Computed sequence variants of a nanobody against a bacterial ferrous iron transport protein A

The target is ferrous iron transport protein A (FeoA) from Bacteria, a small protein associated with the uptake of ferrous iron; the sequence used may be one domain of it. The binder is a nanobody of 122 residues. Both chains are numbered sequentially along the sequences shown, so the nanobody numbers do not follow an antibody scheme.

Target sequence: MSDQCHLACSLLELSPGQEGVVDTLEVEPEDNGRLLRLGLTPGRRITLMRKGHGCIISTAGARIAIDERLAAKIYIVREEEIRQ

Starting nanobody sequence: QVQLVESGGGLVQAGGSLRLSCAASGRTSSILAVGWFRQAPGKERDIVAAIYKNIGIPYYADSVKGRFTISRDNAKNTVYLQMNSLKPEDTAVYYCNARSRSEDGLRLYDSWGQGTQVTVSS

The two are predicted to dock like this:
């Protein structure tokens, strides 16, 4: 099955090992503040490390656990996936 | 829903220029990204360029870097593709795509225009 060419996806749509850049976070203000303090801001490059009930991502050498509800509202651009 | 209308295609000599427009209407505030894709006969539809809601650096396919420029006018809800130094290999139907949130917020979806033909003759 060929990959779909999508300009953007949610964090939940990534597969382990895939990288992307955070573009938009559509979360509640208090969640947004927490994510910002962890360094998860527009422009941040991340790698999806593990998926289960939520996501574990790697950014700047740190691993961050993000629950499923938040991960569904964090939108990522994957320039390398688009090129495939 | 989001509706897209492309315009600006046509016949041009190699080395020439064209500017494509993609006018968006409907739920335009739900758009996360807009891209130009192209499909030559017998080939898959390939990405050409993309512009994103918040990330300021556009994406370009290697084959068009330095020749094509994507831009947008938010007041007009229109995305442009300036195509310079055109080559016969650029001949294709060009499609605009918008990646958007659904009305219920539960999924992402793609909207496509009808396409505009670009033909580059030598």
């Amino acid at each position: 099955m060929s990959d779909q060419c999508h300009l953007a996806c949610s964090l939940l749509e990534l597969s382990p090992g895939q990288e992307g850049v955070v573009d938009t976070l559509e979360v509640e203000p208090e969640d947004n503040g927490r994510l910002l303090r962890l360094g998860l801001t527009p422009g941040r490059r991340i790698t999806l490390m593990r998926k289960g009930h939520g996501c574990i991502i790697s950014t700047a050498g740190a691993r961050i656990a993000i629950d499923e509800r938040l991960a569904a509202k964090i939108y990522i651009v994957r320039e390398e996936e688009i090129r495939q | 829903q989001v509706q897209l209308v492309e315009s600006g295609g046509g016949l041009v000599q190699a080395g020439g220029s064209l500017r494509l427009s993609c006018a968006a209407s409907g739920r335009t505030s739900s758009i996360l990204a807009v891209g130009w894709f192209r499909q030559a006969p017998g080939k898959e539809r390939d990405i050409v360029a993309a512009i994103y809601k918040n990330i300021g650096i556009p994406y370009y396919a290697d084959s068009v870097k330095g020749r094509f420029t994507i831009s947008r006018d938010n007041a007009k809800n229109t995305v442009y593709l300036q195509m310079n130094s055109l080559k016969p290999e650029d001949t294709a139907v060009y499609y605009c795509n918008a990646r958007s949130r659904s009305e219920d917020g539960l999924r992402l979806y793609d909207s496509w225009g009808q396409g505009t033909q670009v033909t580059v003759s030598s």

The structures and the binding effects described here are all calculated; none is measured.

The site on the target mixes greasy and acidic surface. Leu7, Ala8, Leu12, Val21, Ala72, Tyr75, Val77 and Ile82 offer apolar or aromatic contacts, while Glu13, Asp23, Glu26, Glu68, Glu80 and Glu81 carry negative charge. In the starting model, the nanobody's Ile55 packs against the target's Val21, Asp23 and Val77, and its Asn54 hydrogen-bonds with Asp23 and Thr24. Its Arg99 and Arg101 form salt bridges with the target's Glu13 and Glu26, respectively. Each variant below is built on the best design so far and compared with it.

When Arg107→Leu + Leu108→Pro is modeled, the complex with the target is predicted to be stabilized. Both positions lie in CDR3. Arg107 has no steady contact with the target, whereas Leu107 packs on the target's Glu13. Leu108 packs on Cys9 and Tyr75; Pro108 keeps Tyr75 and adds Ser10 and Glu13. The pose also shifts, rearranging contacts at Phe37, Ile47, Tyr52 and Tyr59. The fuller apolar contact of the loop may explain the gain, but the two mutations are not separated here. Both are carried forward.

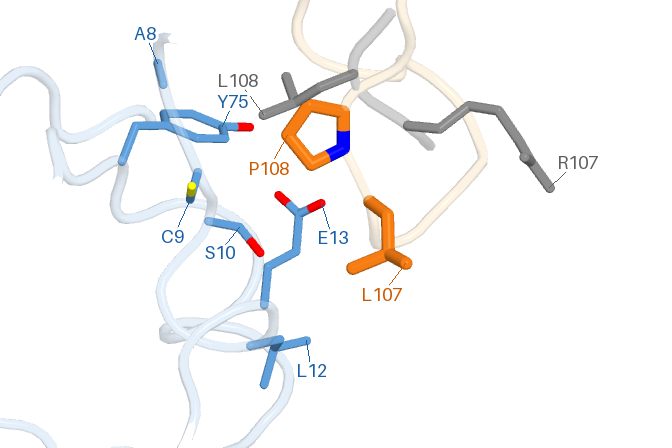
Close-up of Arg107→Leu + Leu108→Pro, with the old side chains in gray, the new ones in orange and the target's Ala8, Cys9, Ser10, Leu12, Glu13 and Tyr75 in blue. In every panel, a dashed line is a polar contact in that particular model; only those that persist from model to model count as bonds in the text.

Introduce Tyr59→Leu and what you get is a predicted decline in binding. In CDR2, Tyr59 packs on the target's Glu81 and Gln84; Leu59 retains only Glu81. Small changes also appear elsewhere, including the loss of Ile55's contact with the target's Val77. The likely reason is that leucine lacks the broad aromatic ring that covers this edge of the site. Tyr59 stays in the best design so far.

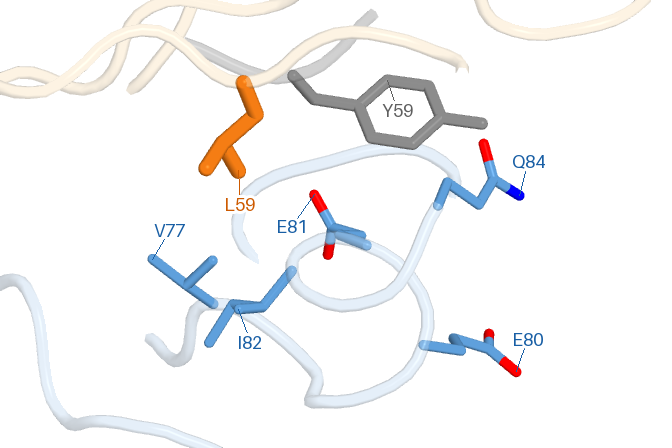
Close-up of Tyr59→Leu, with the target's Val77, Glu80, Glu81, Ile82 and Gln84.

The short version for Ile55→Arg: likely worse binding. Ile55 sits in CDR2 against the target's Val21, Asp23 and Val77, and its backbone hydrogen-bonds with Asp23. Arg55 keeps that backbone bond and the contact with Val77, but no longer packs on Val21 or Asp23. A long, charged side chain is probably a poor match for a patch lined by valines, even with an acidic residue nearby. The mutation is not kept.

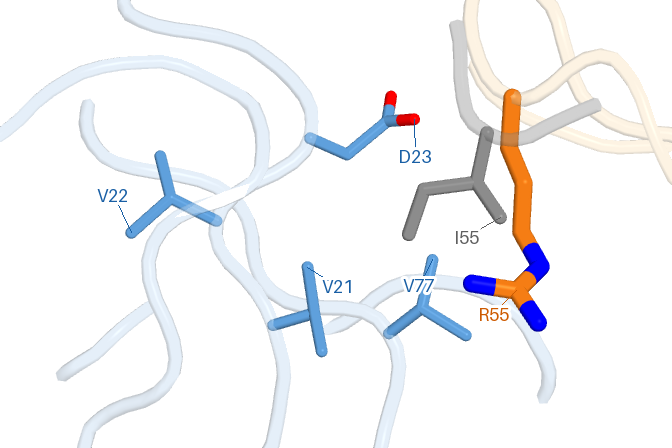
Close-up of Ile55→Arg, with the target's Val21, Val22, Asp23 and Val77.

When Asn54→Tyr is modeled, the complex with the target is predicted to be strongly destabilized. Asn54, also in CDR2, is tied to the target's Asp23 through both its backbone and its side chain, which also hydrogen-bonds with Thr24. Tyr54 keeps the backbone bond and still packs on Asp23, with a new contact to Pro42, but the side-chain hydrogen bonds are gone. The tyrosine is probably too bulky for a place that a small polar group fills well. Asn54 is retained.

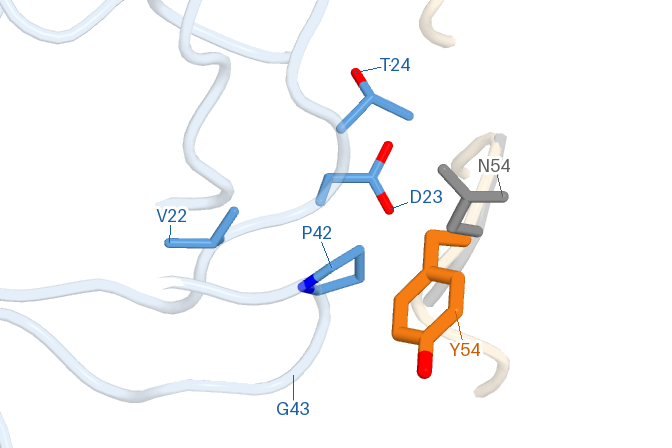
Close-up of Asn54→Tyr, with the target's Val22, Asp23, Thr24, Pro42 and Gly43.

Introduce Leu32→Ala + Tyr52→Val and what you get is a large predicted decline in binding. In the best design so far, Leu32 of CDR1 packs on the target's Ala8, Thr24 and Tyr75, while Tyr52 of CDR2 packs on Leu7 and Val77 and hydrogen-bonds with Glu81. The model places neither replacement with confidence, so their new contacts cannot be read. Both side chains become smaller, which probably leaves apolar surface uncovered, but the pair does not show which loss matters more. Neither mutation is carried forward.

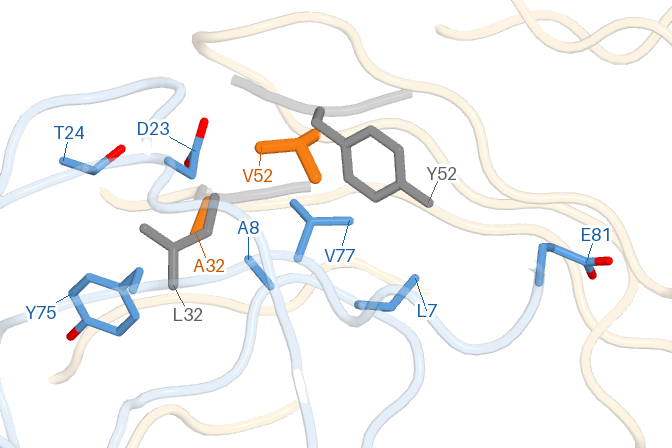
Close-up of Leu32→Ala + Tyr52→Val, with the target's Leu7, Ala8, Asp23, Thr24, Tyr75, Val77 and Glu81.

The short version for Val34→Met: likely no real change. Val34 lies in CDR1 and only grazes the target's Leu7, and Met34 does the same. Elsewhere, the nanobody's Asn97 picks up a contact with Leu7. Exchanging one apolar side chain for another at the margin of the interface probably has little to act on. The best design so far keeps Val34.

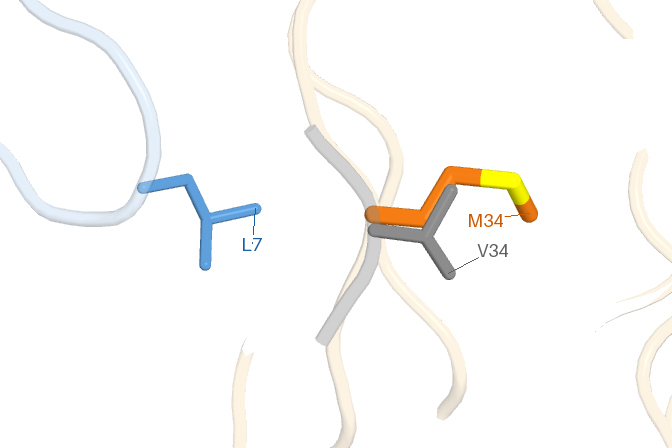
Close-up of Val34→Met, with the target's Leu7.

When Pro108→Thr is modeled, the complex with the target is predicted to be strongly destabilized. Pro108 packs on the target's Ser10, Glu13 and Tyr75. Thr108 hydrogen-bonds with Glu13 and still packs on Tyr75, but gives up Ser10. Further away, Tyr52 loses its contact with Leu7, and Arg99 exchanges its hydrogen bonds with the backbones of His6 and Ala8 for one with the backbone of Leu7. The new hydrogen bond probably does not repay the loss of a rigid, apolar residue in the loop. Pro108 remains.

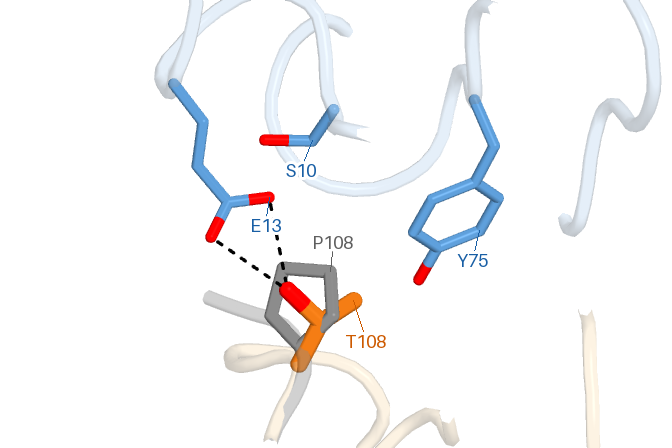
Close-up of Pro108→Thr, with the target's Ser10, Glu13 and Tyr75.

Introduce Arg101→Leu + Leu107→Phe and what you get is a predicted decline in binding. Both residues are in CDR3. Arg101 packs on the target's Glu26 and Tyr75 and forms a salt bridge with Glu26; Leu101 still packs on both but cannot form the salt bridge. Leu107 packs on Glu13, while Phe107 finds no steady contact. Losing a positive charge beside Glu26 is a likely contributor, although the phenylalanine may share the blame. Both mutations are dropped.

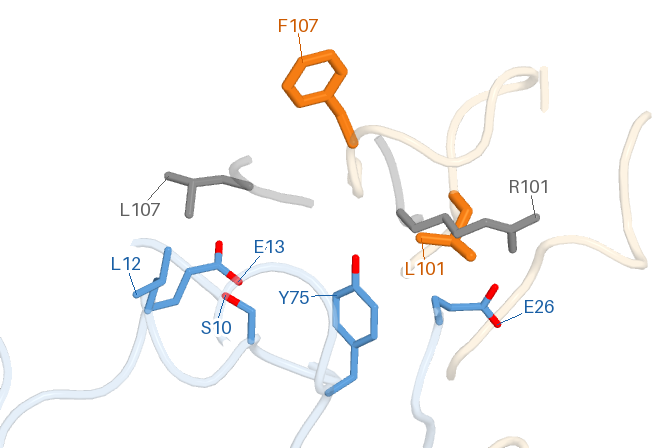
Close-up of Arg101→Leu + Leu107→Phe, with the target's Ser10, Leu12, Glu13, Glu26 and Tyr75.

The short version for Leu32→Asn + Leu106→Glu: likely worse binding. Asn32 gains a hydrogen bond with the target's Glu26 and keeps Tyr75, but loses Ala8 and Thr24. In CDR3, Leu106 packs on the target's Leu12 and Ala72, and Glu106 has no steady contact in its place. Polar groups probably serve poorly where leucines meet apolar surface, though the two effects cannot be told apart. The best design so far keeps both leucines.

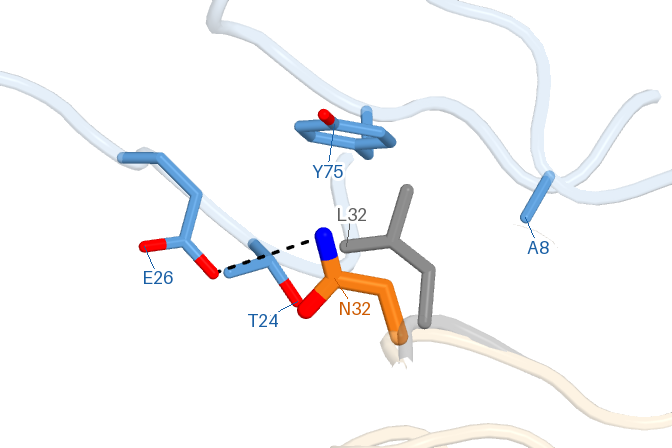
Close-up of Leu32→Asn, with the target's Ala8, Thr24, Glu26 and Tyr75.

When Tyr52→Ile + Arg99→Lys is modeled, the complex with the target is predicted to be strongly destabilized. Tyr52 packs on the target's Leu7 and Val77 and hydrogen-bonds with Glu81. Arg99, in CDR3, packs on Cys5, Leu7 and Ala8, its side chain hydrogen-bonds with the backbones of His6 and Ala8, and it forms a salt bridge with Glu13. Neither new residue is placed confidently. Lysine keeps the charge but has less hydrogen-bonding capacity than arginine, and isoleucine has none in its side chain; this may explain the drop, without dividing it between them. Neither mutation is kept.

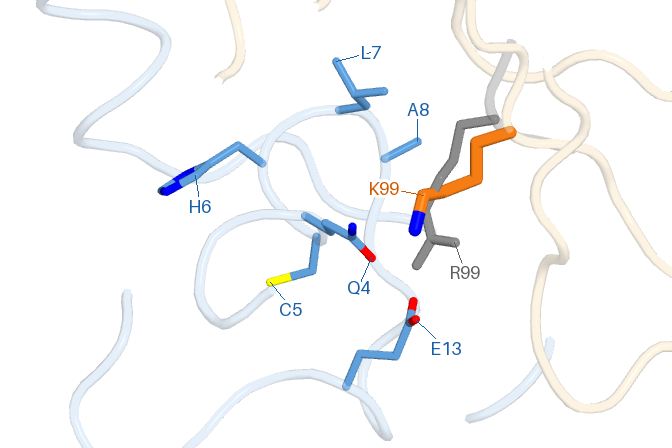
Close-up of Arg99→Lys, with the target's Gln4, Cys5, His6, Leu7, Ala8 and Glu13.

Introduce Gly56→Glu and what you get is a predicted improvement in binding. Position 56 is in CDR2, next to the important-looking Ile55, yet neither the glycine nor the glutamate makes a steady contact with the target. The contacts therefore do not explain the gain. Glu56 is carried forward.

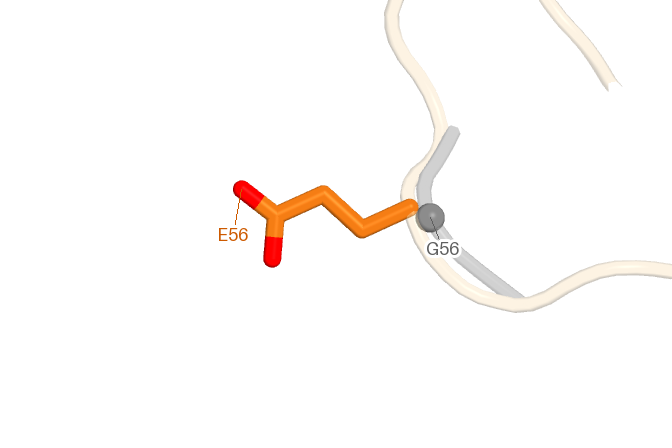
Close-up of Gly56→Glu, where no target residue is close enough to be drawn.

The short version for Asn54→Ser: likely no real change. Ser54 preserves the backbone hydrogen bond with the target's Asp23, the side-chain hydrogen bond with the backbone of Asp23, and the packing there. It loses the hydrogen bond with Thr24, as Leu32 loses its own contact with that residue, while the nanobody's Lys53 begins to pack on it. Serine is small and polar like asparagine, which probably lets it do much the same job. The best design so far still carries Asn54.

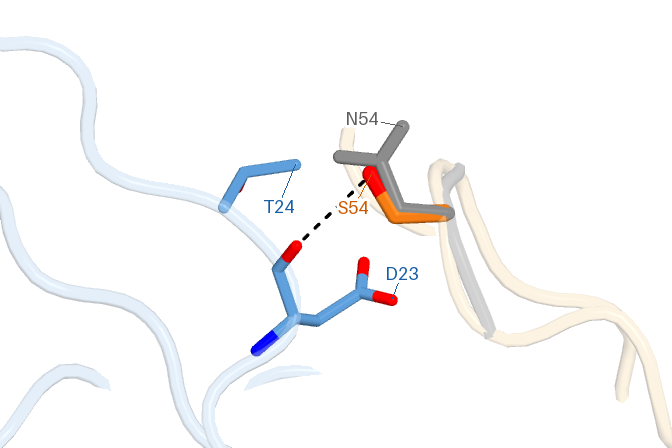
Close-up of Asn54→Ser, with the target's Asp23 and Thr24.

When Asn54→Ser + Ser100→Val is modeled, the complex with the target is predicted to be stabilized. Ser54 holds the target's Asp23 just as it does alone. Position 100, in CDR3, has no steady target contact as either serine or valine. Elsewhere, Lys53 packs on Thr24 and Leu107 on Leu12, while Leu32 loses Thr24 and Arg101 loses Tyr75. Because Asn54→Ser alone makes little difference in the same background, the gain appears to depend on Val100, by itself or together with Ser54; the contacts do not show how. Both mutations are carried forward.

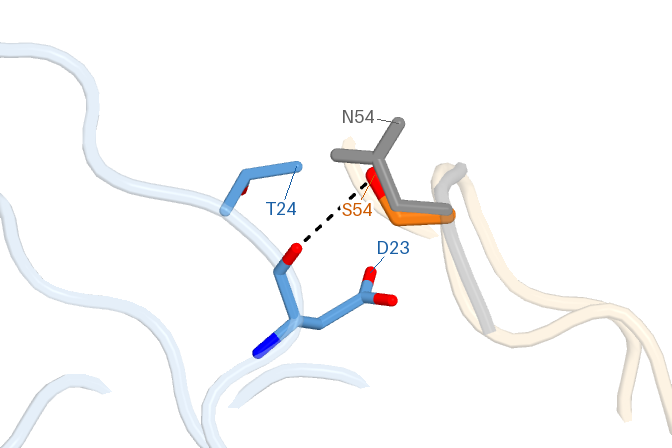
Close-up of Asn54→Ser, with the target's Asp23 and Thr24.

Introduce Ala50→Gln + Ile55→Leu and what you get is a large predicted decline in binding. Ala50, in CDR2, only brushes the target's Leu7 and Glu81, while Gln50 packs on Leu7. Leu55 keeps every contact that Ile55 makes. The losses fall elsewhere: Leu32 leaves Ala8, Phe37 leaves Leu7, and Tyr52 loses its hydrogen bond with Glu81. The larger glutamine may disturb its neighbors, but the change of shape at position 55 cannot be excluded. Ala50 and Ile55 both stay.

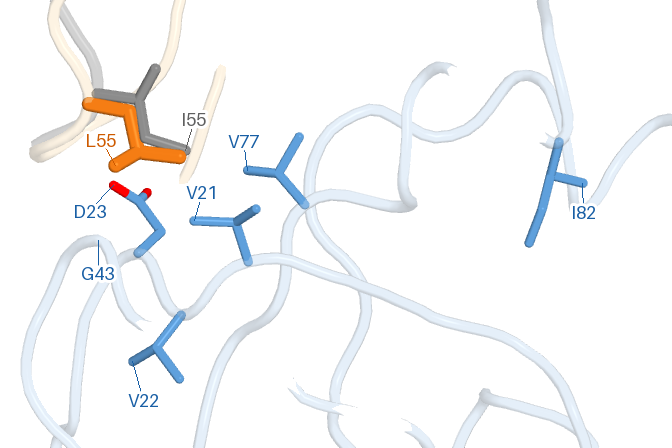
Close-up of Ile55→Leu, with the target's Val21, Val22, Asp23, Gly43, Val77 and Ile82.

The short version for Tyr59→Phe: likely no real change. Phe59 still packs on the target's Glu81 but loses the contact with Gln84. Since phenylalanine lacks only the hydroxyl group, the aromatic ring is probably what counts at this position. Tyr59 is retained.

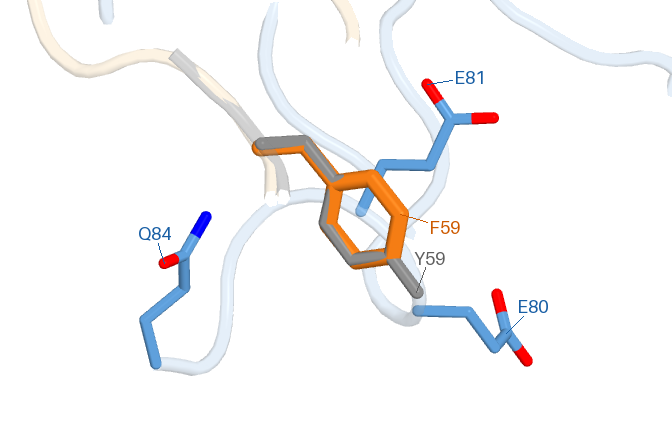
Close-up of Tyr59→Phe, with the target's Glu80, Glu81 and Gln84.

When Leu32→Ala + Tyr59→Leu is modeled, the complex with the target is predicted to be strongly destabilized. Leu32 now packs on the target's Ala8 and Tyr75; Ala32 merely grazes Asp23. Leu59 trades Glu81 and Gln84 for Ile82. Other contacts shift as well, with Leu106 losing Leu12 and the backbone of Ser102 losing its hydrogen bond with Lys73. Two large side chains shrink at once, which probably opens gaps at both places, though their shares remain unresolved. Neither mutation is adopted.

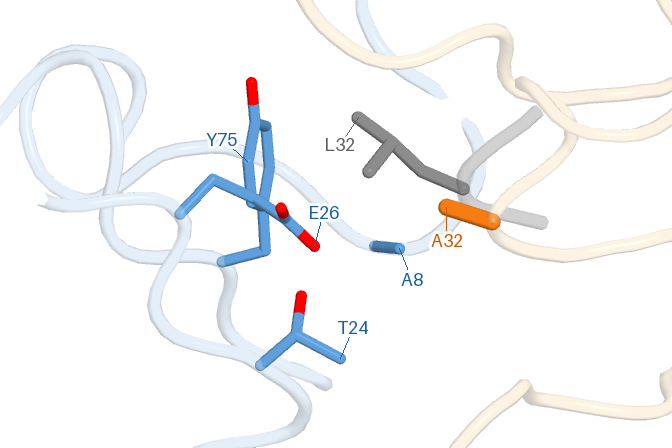
Close-up of Leu32→Ala, with the target's Ala8, Thr24, Glu26 and Tyr75.

The best design overall is therefore the one carrying Arg107→Leu, Leu108→Pro, Gly56→Glu, Asn54→Ser and Ser100→Val. It is predicted to bind far better than the starting nanobody, and its modeled interface is placed with confidence.

Best nanobody sequence: QVQLVESGGGLVQAGGSLRLSCAASGRTSSILAVGWFRQAPGKERDIVAAIYKSIEIPYYADSVKGRFTISRDNAKNTVYLQMNSLKPEDTAVYYCNARVRSEDGLLPYDSWGQGTQVTVSS

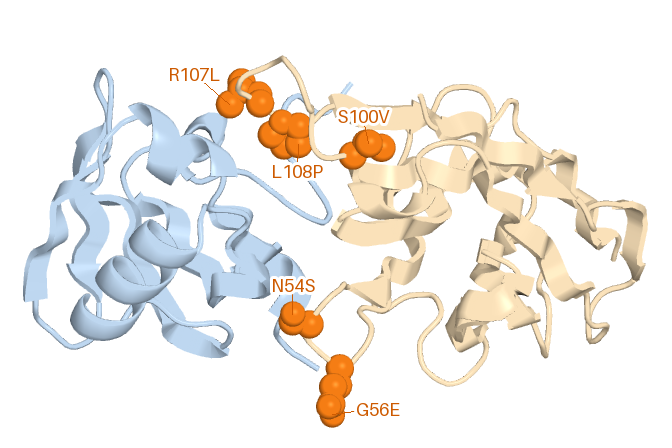
The whole complex, with the target in pale blue, the nanobody in pale orange and the side chains that differ from the start shown as orange spheres.

Taken together, the predictions favor a binder that pairs apolar packing with well-placed positive charge. In CDR2, position 55 favors isoleucine against the target's Val21 and Val77; arginine is predicted to be worse, and leucine was tried only alongside another mutation. Position 54 wants a small polar residue facing Asp23: asparagine and serine serve about equally, while tyrosine is strongly disfavored. Position 59 wants an aromatic ring near Glu81, with or without the hydroxyl.

Tyr52 spans Leu7, Val77 and Glu81, and Leu32 covers Ala8 and Tyr75. Every replacement tried at either position accompanies a predicted decline, but always as part of a pair, so their individual weight is uncertain. The same caution applies to Leu106, against Leu12 and Ala72, and to Arg99 and Arg101, whose positive charges meet Glu13 and Glu26.

At the tip of CDR3, proline at position 108 is clearly favored over threonine, and leucine at 107 accompanies it in the best design. Glu56 and Val100 are worth keeping, although their benefit has no visible source in the contacts. What the predictions advise against is bulk facing Asp23, charge against the valine patch, and shrinking the large side chains that cover the site's apolar surface.